Client: The target is ABM domain-containing protein from Roseobacteraceae, and the binder is a 74-residue minibinder.
Target sequence: MFIRRTTYRLKPDIDQPGFERDMRANIRPEAFEGFVSAAHVPNDDGSWTVVALWETKVEAMAALPRIRAEWDKVQHQLTAPPIVETAGVGVWEPG
Starting binder sequence: MPFRPRSLDEAGDIVSVELRFDRERNSYYLELLTEDGELYALPFQSKSQGPALEALADSKQAAVEESLARRRAQ

In silico complex, binder last:
């Protein structure tokens, strides 16, 4: 399994449950090899974090151009381009 | 123990997901265990969404378990 984190912020007039439903319809397991699921989580500052789960890192990385294209289609509903994270995950290091 | 940035690109497959709270940063994170026995953290920018994040972690753990079961059945 591989996890990708994406952060986005909706324009004030956009309904988040509707936005989430549309994104789930566009980014479906049937349409993306290896895609398992995504969860949308509200952040304290009003932005949202998407936690996307993939069967393999290879499939997640191979899908990235198509995933970015899906975000581009809805960017007009966002205040800024989404932040798609491919690095920067912290690690617990025992002393 | 401090988090250090590390790319998931170098990680093995995730086999466990658990929600944890980092008292030093006052924030939640997902603790990710890989098949190689390494621990990664995916921090959230949320300190007040514990029940929602717990439900998310449980959902992701269930998905991980289901995926592992499918692979073993091949």
């Amino acid at each position: 399994m591989f996890i990708r984190r994406t952060t986005y912020r909706l324009k004030p007039d956009i309904d988040q449950p509707g936005f989430e439903r549309d994104m789930r319809a566009n980014i479906r397991p049937e349409a993306f090899e290896g895609f398992v699921s995504a969860a949308h989580v509200p952040n304290d500052d009003g932005s949202w974090t998407v936690v996307a789960l993939w069967e393999t890192k290879v499939e997640a990385m191979a899908a990235l151009p198509r995933i970015r294209a899906e975000w581009d289609k809805v960017q007009h509903q966002l205040t800024a381009p989404p932040i798609v994270e491919t690095a920067g995950v912290g690690v617990w290091e025992p002393g | 123990m401090p988090f250090r940035p590390r790319s998931l690109d170098e990680a093995g497959d995730i086999v466990s997901v658990e929600l944890r709270f980092d008292r030093e940063r006052n924030s939640y994170y997902l603790e990710l265990l890989t098949e190689d026995g390494e621990l990664y953290a995916l921090p959230f920018q949320s300190k007040s969404q514990g029940p929602a994040l717990e439900a998310l972690a449980d959902s992701k753990q269930a998905a991980v378990e289901e995926s592992l079961a499918r692979r073993r059945a091949q």
Structures and outcomes here are all computed; no experiment stands behind any of them. On the binder's first strand, what does Arg6 to Phe do?

Consultant: No predicted change, so the working design stays the starting one. Neither version has a placement on the target that the model trusts, so no contact explains the result. All it shows is that trading a charged side chain for an aromatic one here is not enough to produce a reliable pose.

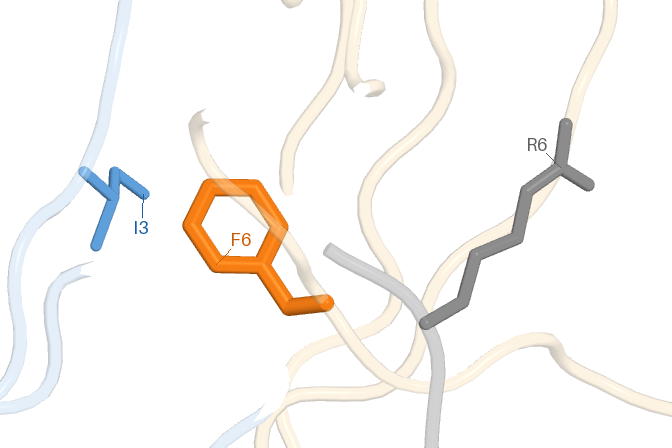
Arg6 to Phe, with the old side chain gray, the new one orange and target Ile3 blue; the old binder is laid onto the new pose. Here and below, any dashes link polar atoms that lie close in one sampled model; the text counts only contacts that most of the models share.

Client: Next, three substitutions together: Arg4 to Asn in strand 1, and Phe44 to Gln and Gln45 to Arg in the loop before the helix.

Consultant: This mutant shows a predicted loss, and the working design is kept. There is still no trustworthy pose before or after, so the contacts cannot say why, or which substitution matters most.

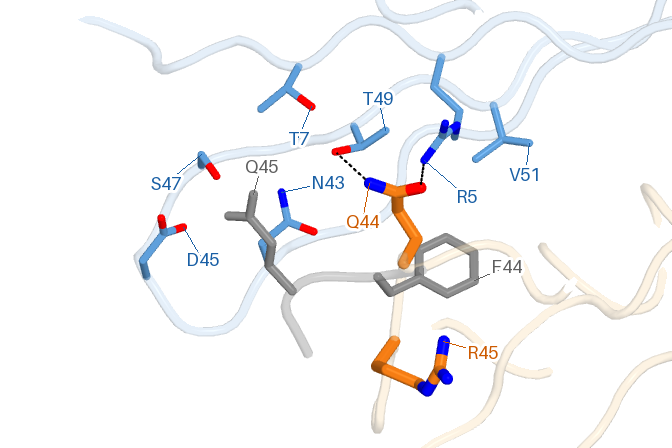
Phe44 to Gln and Gln45 to Arg, with target Arg5, Thr7, Asn43, Asp45, Ser47, Thr49 and Val51 drawn.

Client: And Leu53 to Gln alone, near the start of the binder's helix?

Consultant: A predicted loss again, so Leu53 stays. The substitution swaps a nonpolar side chain for a polar one, but without a dependable pose on either side, the cause stays open.

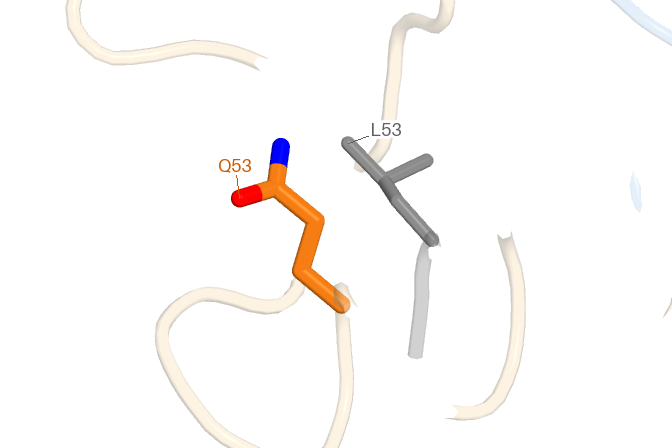
Leu53 to Gln, with the old binder laid onto the new pose; no target residue is close enough to be drawn.

Client: Further along the same helix, what about Ala63 to Ile?

Consultant: Predicted binding gets worse, and the working design is unchanged. Ile is bulkier than Ala, yet no reliable contacts exist to show whether size is the problem.

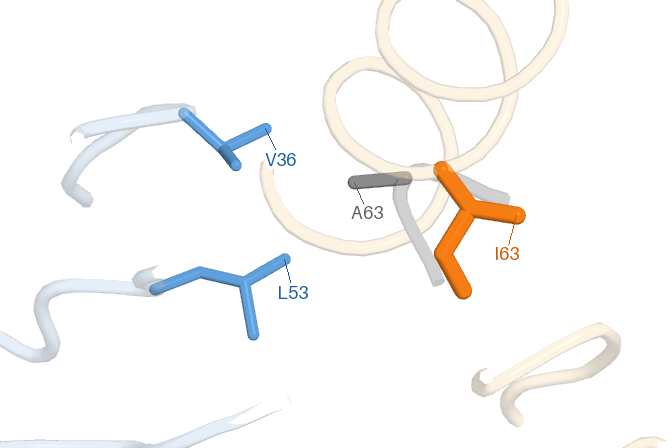
Ala63 to Ile, with target Val36 and Leu53 drawn.

Client: Now Tyr40 to Trp in strand 4, with Val64 to Ile and Ser67 to Phe on the helix.

Consultant: A predicted gain, and this mutant becomes the working design. It also brings the first pose the model trusts. Trp40 rests against target Val91, Ile64 against target Met1 and Leu53, and Phe67 against target Met1 and Glu55. All three new side chains are larger, and the added nonpolar surface probably helps, though nothing separates their contributions.

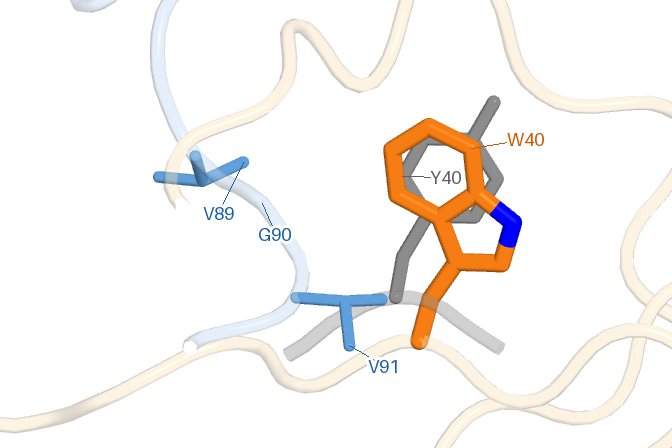
Tyr40 to Trp, with target Val89, Gly90 and Val91 drawn.

Client: On that design, try Arg4 to Leu in strand 1, Ala41 to Ser in strand 4 and Phe44 to Leu in the loop.

Consultant: This is a large predicted loss, and the reliable pose disappears; the working design stays. Before, Arg4 pairs backbone to backbone with target Val91 and lies against target Glu93, Ala41 grazes target Val89 and Gly90, and Phe44 packs against target Arg5, Thr49 and Val51. Leu4 lacks the positive charge that probably suits Glu93, but the three substitutions cannot be told apart.

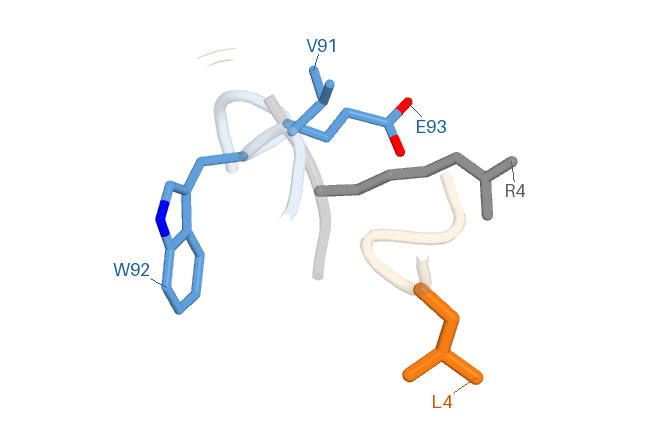
Arg4 to Leu, with target Val91, Trp92 and Glu93 drawn; the mutant is laid onto the earlier design's pose.

Client: What if Phe44 becomes Thr instead, together with Ala52 to Lys at the start of the helix?

Consultant: Predicted binding drops heavily, so neither substitution is carried forward. Phe44 had been packed against target Arg5, Thr49 and Val51, while Ala52 only brushed target Val41 and Pro42. With the dependable pose gone, the new side chains have no contacts to compare. Thr is smaller and has no aromatic ring, which may weaken the packing, but Lys52 could share the blame.

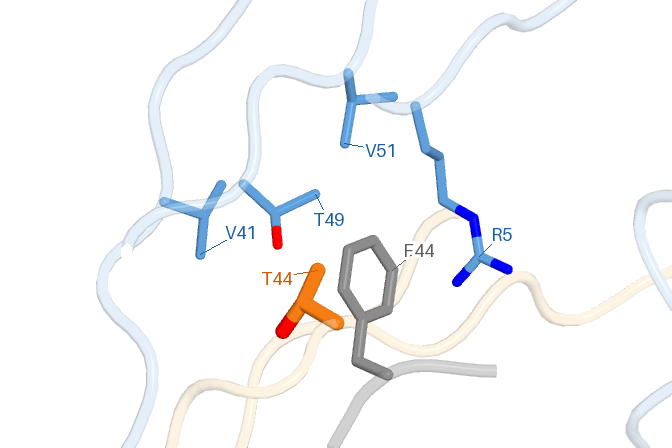
Phe44 to Thr, with target Arg5, Val41, Thr49 and Val51 drawn.

Client: Pro2 to Arg in strand 1, paired with Gln45 to Pro in the loop?

Consultant: A predicted gain: this mutant is the new working design. Pro2 lightly touched target Val91 and Glu93; Arg2 lightly touches target Gly90, Val91 and Trp92. The clearer change is at position 45, where Gln only skimmed target Asn43 and Asp44, while Pro packs on Asn43 and forms a backbone pair with Asp44. Yet Phe3, Arg4 and Leu8 lose packing on target Trp92, Glu93 and Val89, so the contacts explain the gain only in part.

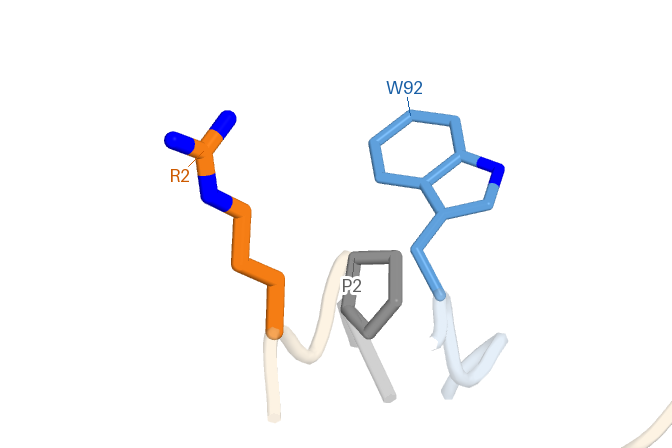
Pro2 to Arg, with target Trp92 drawn; the old binder is laid onto the new pose.

Client: From there, Phe3 to Gln in strand 1, with Ile64 to Trp and Phe67 to Ala on the helix.

Consultant: Here the predicted loss is large, and the working design holds. In it, Phe3 packs on target Val89 and Val91, Ile64 on target Met1 and Leu53, and Phe67 on target Met1 and Glu55. The mutant has no reliable pose. Gln3 is polar and Ala67 is small, so lost nonpolar packing is a plausible cause, but the three substitutions arrive together.

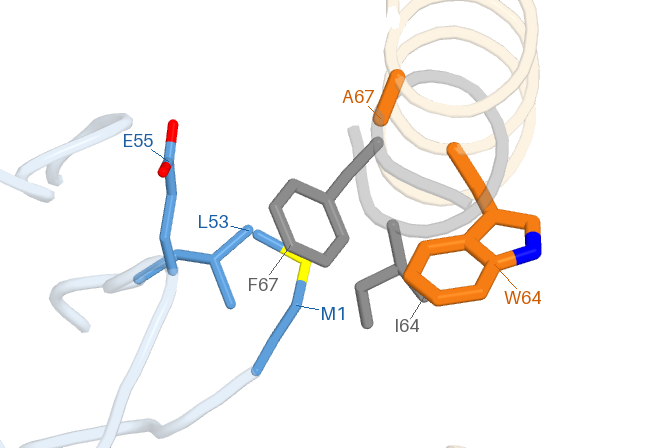
Ile64 to Trp and Phe67 to Ala, with target Met1, Leu53 and Glu55 drawn; the mutant is laid onto the earlier design's pose.

Client: Lys60 to Phe, alone, in the middle of the helix?

Consultant: That gives a predicted gain, and Phe60 joins the working design. Lys60 hydrogen-bonds to the backbones of target Ser37 and Val51, makes another hydrogen bond to Ser37, and packs on target Val51 and Leu53. Phe60 gives up those hydrogen bonds but packs on target Ile3, Val51, Ala52 and Leu53. A nonpolar ring likely suits these mostly nonpolar neighbors better than a charged chain. The gain comes even though Phe44 loses its contact with target Arg5, and Leu56 its contact with target Val41.

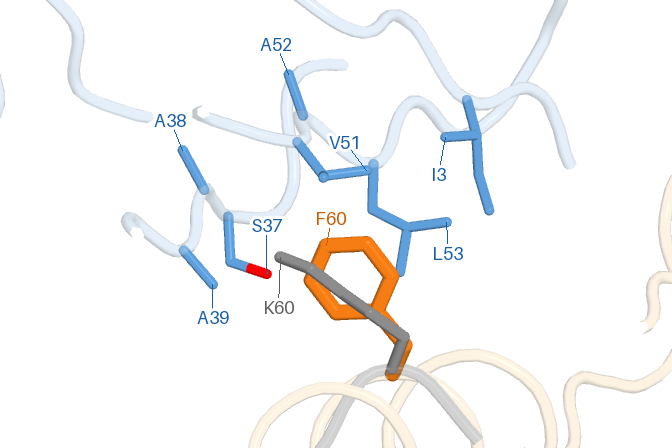
Lys60 to Phe, with target Ile3, Ser37, Ala38, Ala39, Val51, Ala52 and Leu53 drawn.

Client: Then Arg20 to Lys in strand 2, Glu31 to Phe in strand 3 and Leu56 to Tyr on the helix.

Consultant: A large predicted loss, with no trusted pose left, so the working design stands. Arg20 and Glu31 had no lasting contact with the target, whereas Leu56 packed on target Ala39 and Val51. Tyr is bulkier and more polar than Leu, which may fit poorly there, though the other two substitutions are not cleared.

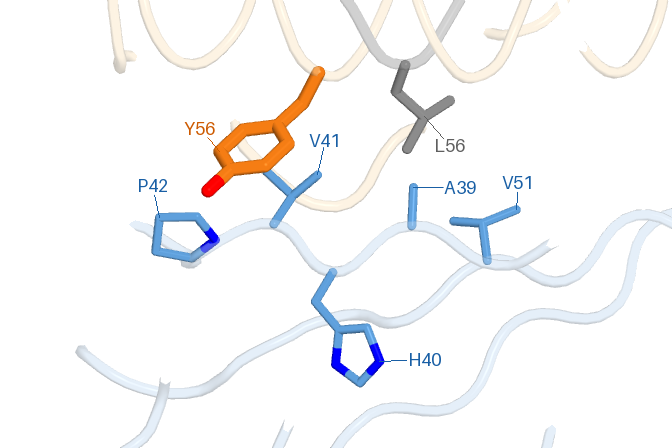
Leu56 to Tyr, with target Ala39, His40, Val41, Pro42 and Val51 drawn; the mutant is laid onto the earlier design's pose.

Client: How does Ala11 to Ile fare, in the loop after strand 1, with Ser46 to Tyr in the loop before the helix?

Consultant: Much worse by prediction, and the working design is kept. Ile11 keeps the backbone hydrogen bond to target Lys57 and adds packing on target Phe2. Ser46 had skimmed target Pro42 and Asp44; Tyr46 holds no lasting contact. Nearby, Phe44 loses target Thr49, and Pro45 and Lys47 lose their hydrogen bonds with target Asp44. The bulk of Tyr46 may disturb this loop, but Ile11 changes at the same time.

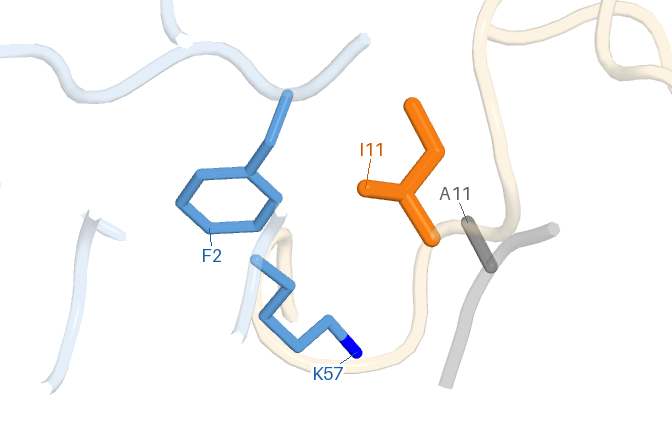
Ala11 to Ile, with target Phe2 and Lys57 drawn.

Client: Phe3 to Leu in strand 1, Asp13 to Ala in a loop and Phe60 to Tyr on the helix?

Consultant: Another large predicted loss; nothing is carried forward. Leu3 still packs on target Trp92, and Ala13 touches target Met1 as lightly as Asp13 did. Tyr60 keeps target Ile3, Val51 and Leu53 and gains a hydrogen bond to the backbone of Val51, but loses Ala52. Elsewhere, Leu8 lets go of target Phe2, and Ile64 of target Leu53. These modest shifts do not account for so large a drop.

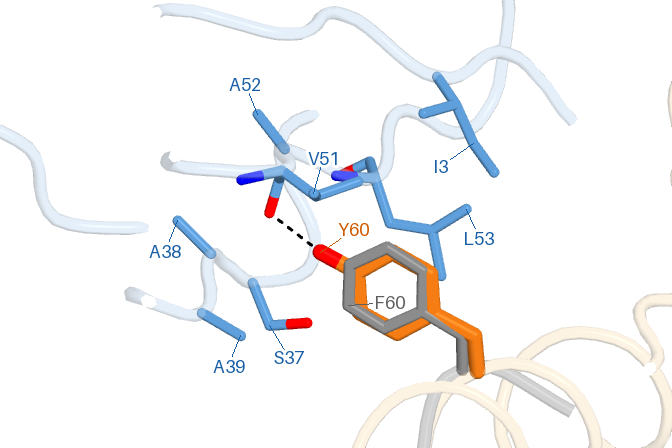
Phe60 to Tyr, with target Ile3, Ser37, Ala38, Ala39, Val51, Ala52 and Leu53 drawn.

Client: Phe60 to Tyr again, this time with Arg6 to Asn in strand 1.

Consultant: The predicted loss is large here too, and the working design does not change. Arg6 pairs through its backbone with target Val89 and packs on target Val91; Asn6 merely grazes target Thr86 and Val89. Tyr60 makes the same contacts as in the previous mutant. Pro45 also loses its backbone pairing with target Asp44, and Leu56 its packing on target Ala39. The shorter Asn probably covers less of the target, but Tyr60 may contribute to the loss.

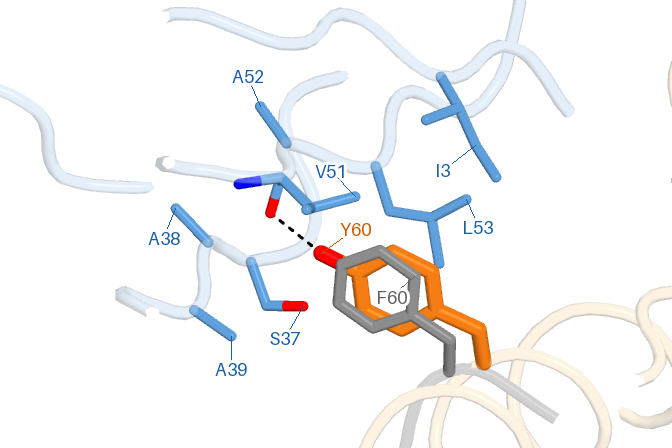
Phe60 to Tyr in the mutant with Arg6 to Asn, with target Ile3, Ser37, Ala38, Ala39, Val51, Ala52 and Leu53 drawn.

Client: Phe3 to His in strand 1, with Glu31 to Asp in strand 3?

Consultant: A predicted loss, so both original residues remain. Phe3 packs on target Trp92, while His3 only brushes target Glu93; residue 31 has no lasting contact either way. Pro43 gains packing on Trp92, but Met1 loses it, Arg6 loses target Val91, and Ala41 loses its backbone pairing with target Gly90. His is more polar than Phe, which probably suits Trp92 less well.

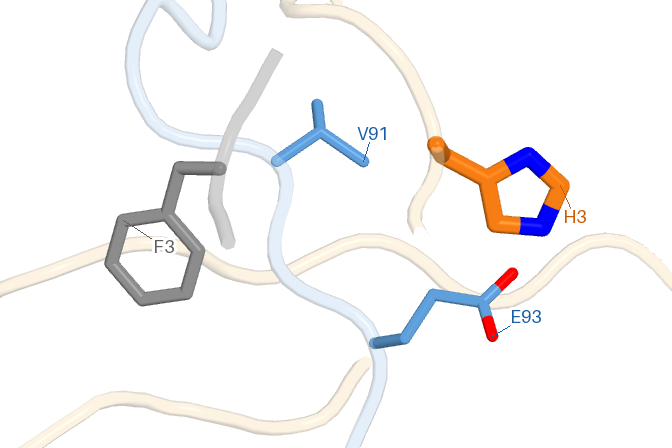
Phe3 to His, with target Val91 and Glu93 drawn; the old binder is laid onto the new pose.

Client: And on the helix, Leu53 to Trp with Phe60 to Ala?

Consultant: A large predicted loss, and the dependable pose goes with it. Leu53 had packed on target Val41, and Phe60 on target Ile3, Val51, Ala52 and Leu53. Ala60 is too small to replace the ring's nonpolar surface, a likely part of the cause, though Trp53 may matter as well.

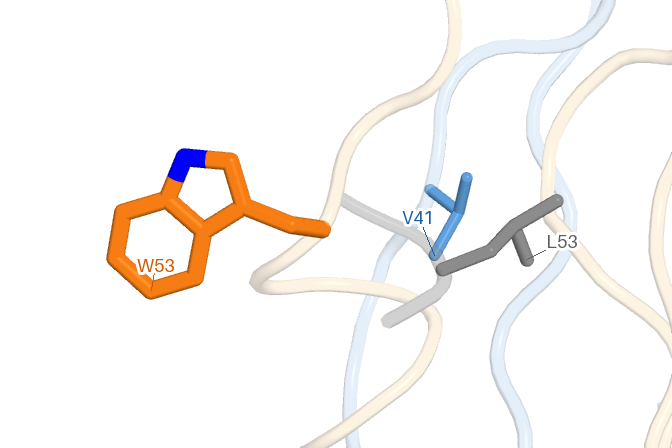
Leu53 to Trp, with target Val41 drawn; the mutant is laid onto the earlier design's pose.

Client: Which design is the best overall?

Consultant: The working design that gained Phe60. It also carries Arg2, Trp40, Pro45, Ile64 and Phe67, and it shows a large predicted gain over the start, with a confidently modelled interface.
Final binder sequence: MRFRPRSLDEAGDIVSVELRFDRERNSYYLELLTEDGELWALPFPSKSQGPALEALADSFQAAIEEFLARRRAQ

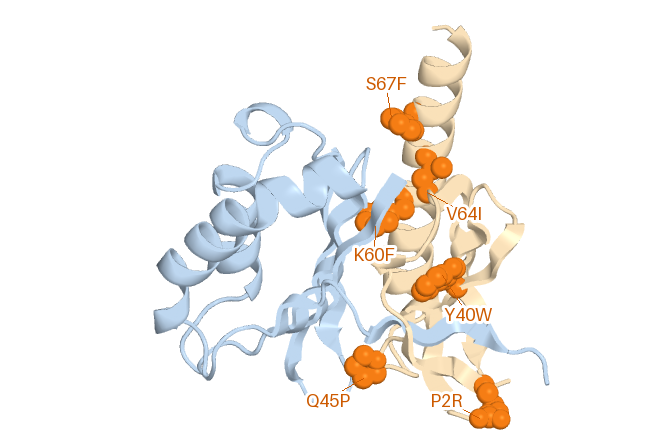
The whole final complex, target pale blue and binder pale orange, with the side chains that differ from the start as orange spheres.

Client: So what does this target want from a binder?

Consultant: The predictions favor a nonpolar helix face: Leu53 on target Val41, Leu56 on Ala39 and Val51, Phe60 on Ile3, Val51, Ala52 and Leu53, and Ile64 and Phe67 around Met1. Phe60 has the clearest support, since it beats Lys by itself; Tyr and Ala there appear only in losing mutants with other substitutions. At 53, Gln loses alone and Trp loses in company. Ala63 is best left small, as Ile alone loses.

Strand 1 and strand 4 line up with the target's 89 to 93 stretch. There the predictions favor Phe3 against Trp92, Arg4 and Arg6 pairing through their backbones with Val91 and Val89, and Trp40 against Val91. In the loop, they favor aromatic Phe44 on Thr49 and Val51, and Pro45 beside Asn43 and Asp44. Gln, Leu and Thr at 44, like Gln, Leu and His at 3, all fall in losing mutants, though never alone.

What to avoid, then, is polar or undersized replacements at these packed positions, and added bulk at 63. Where substitutions came together, that advice remains tentative.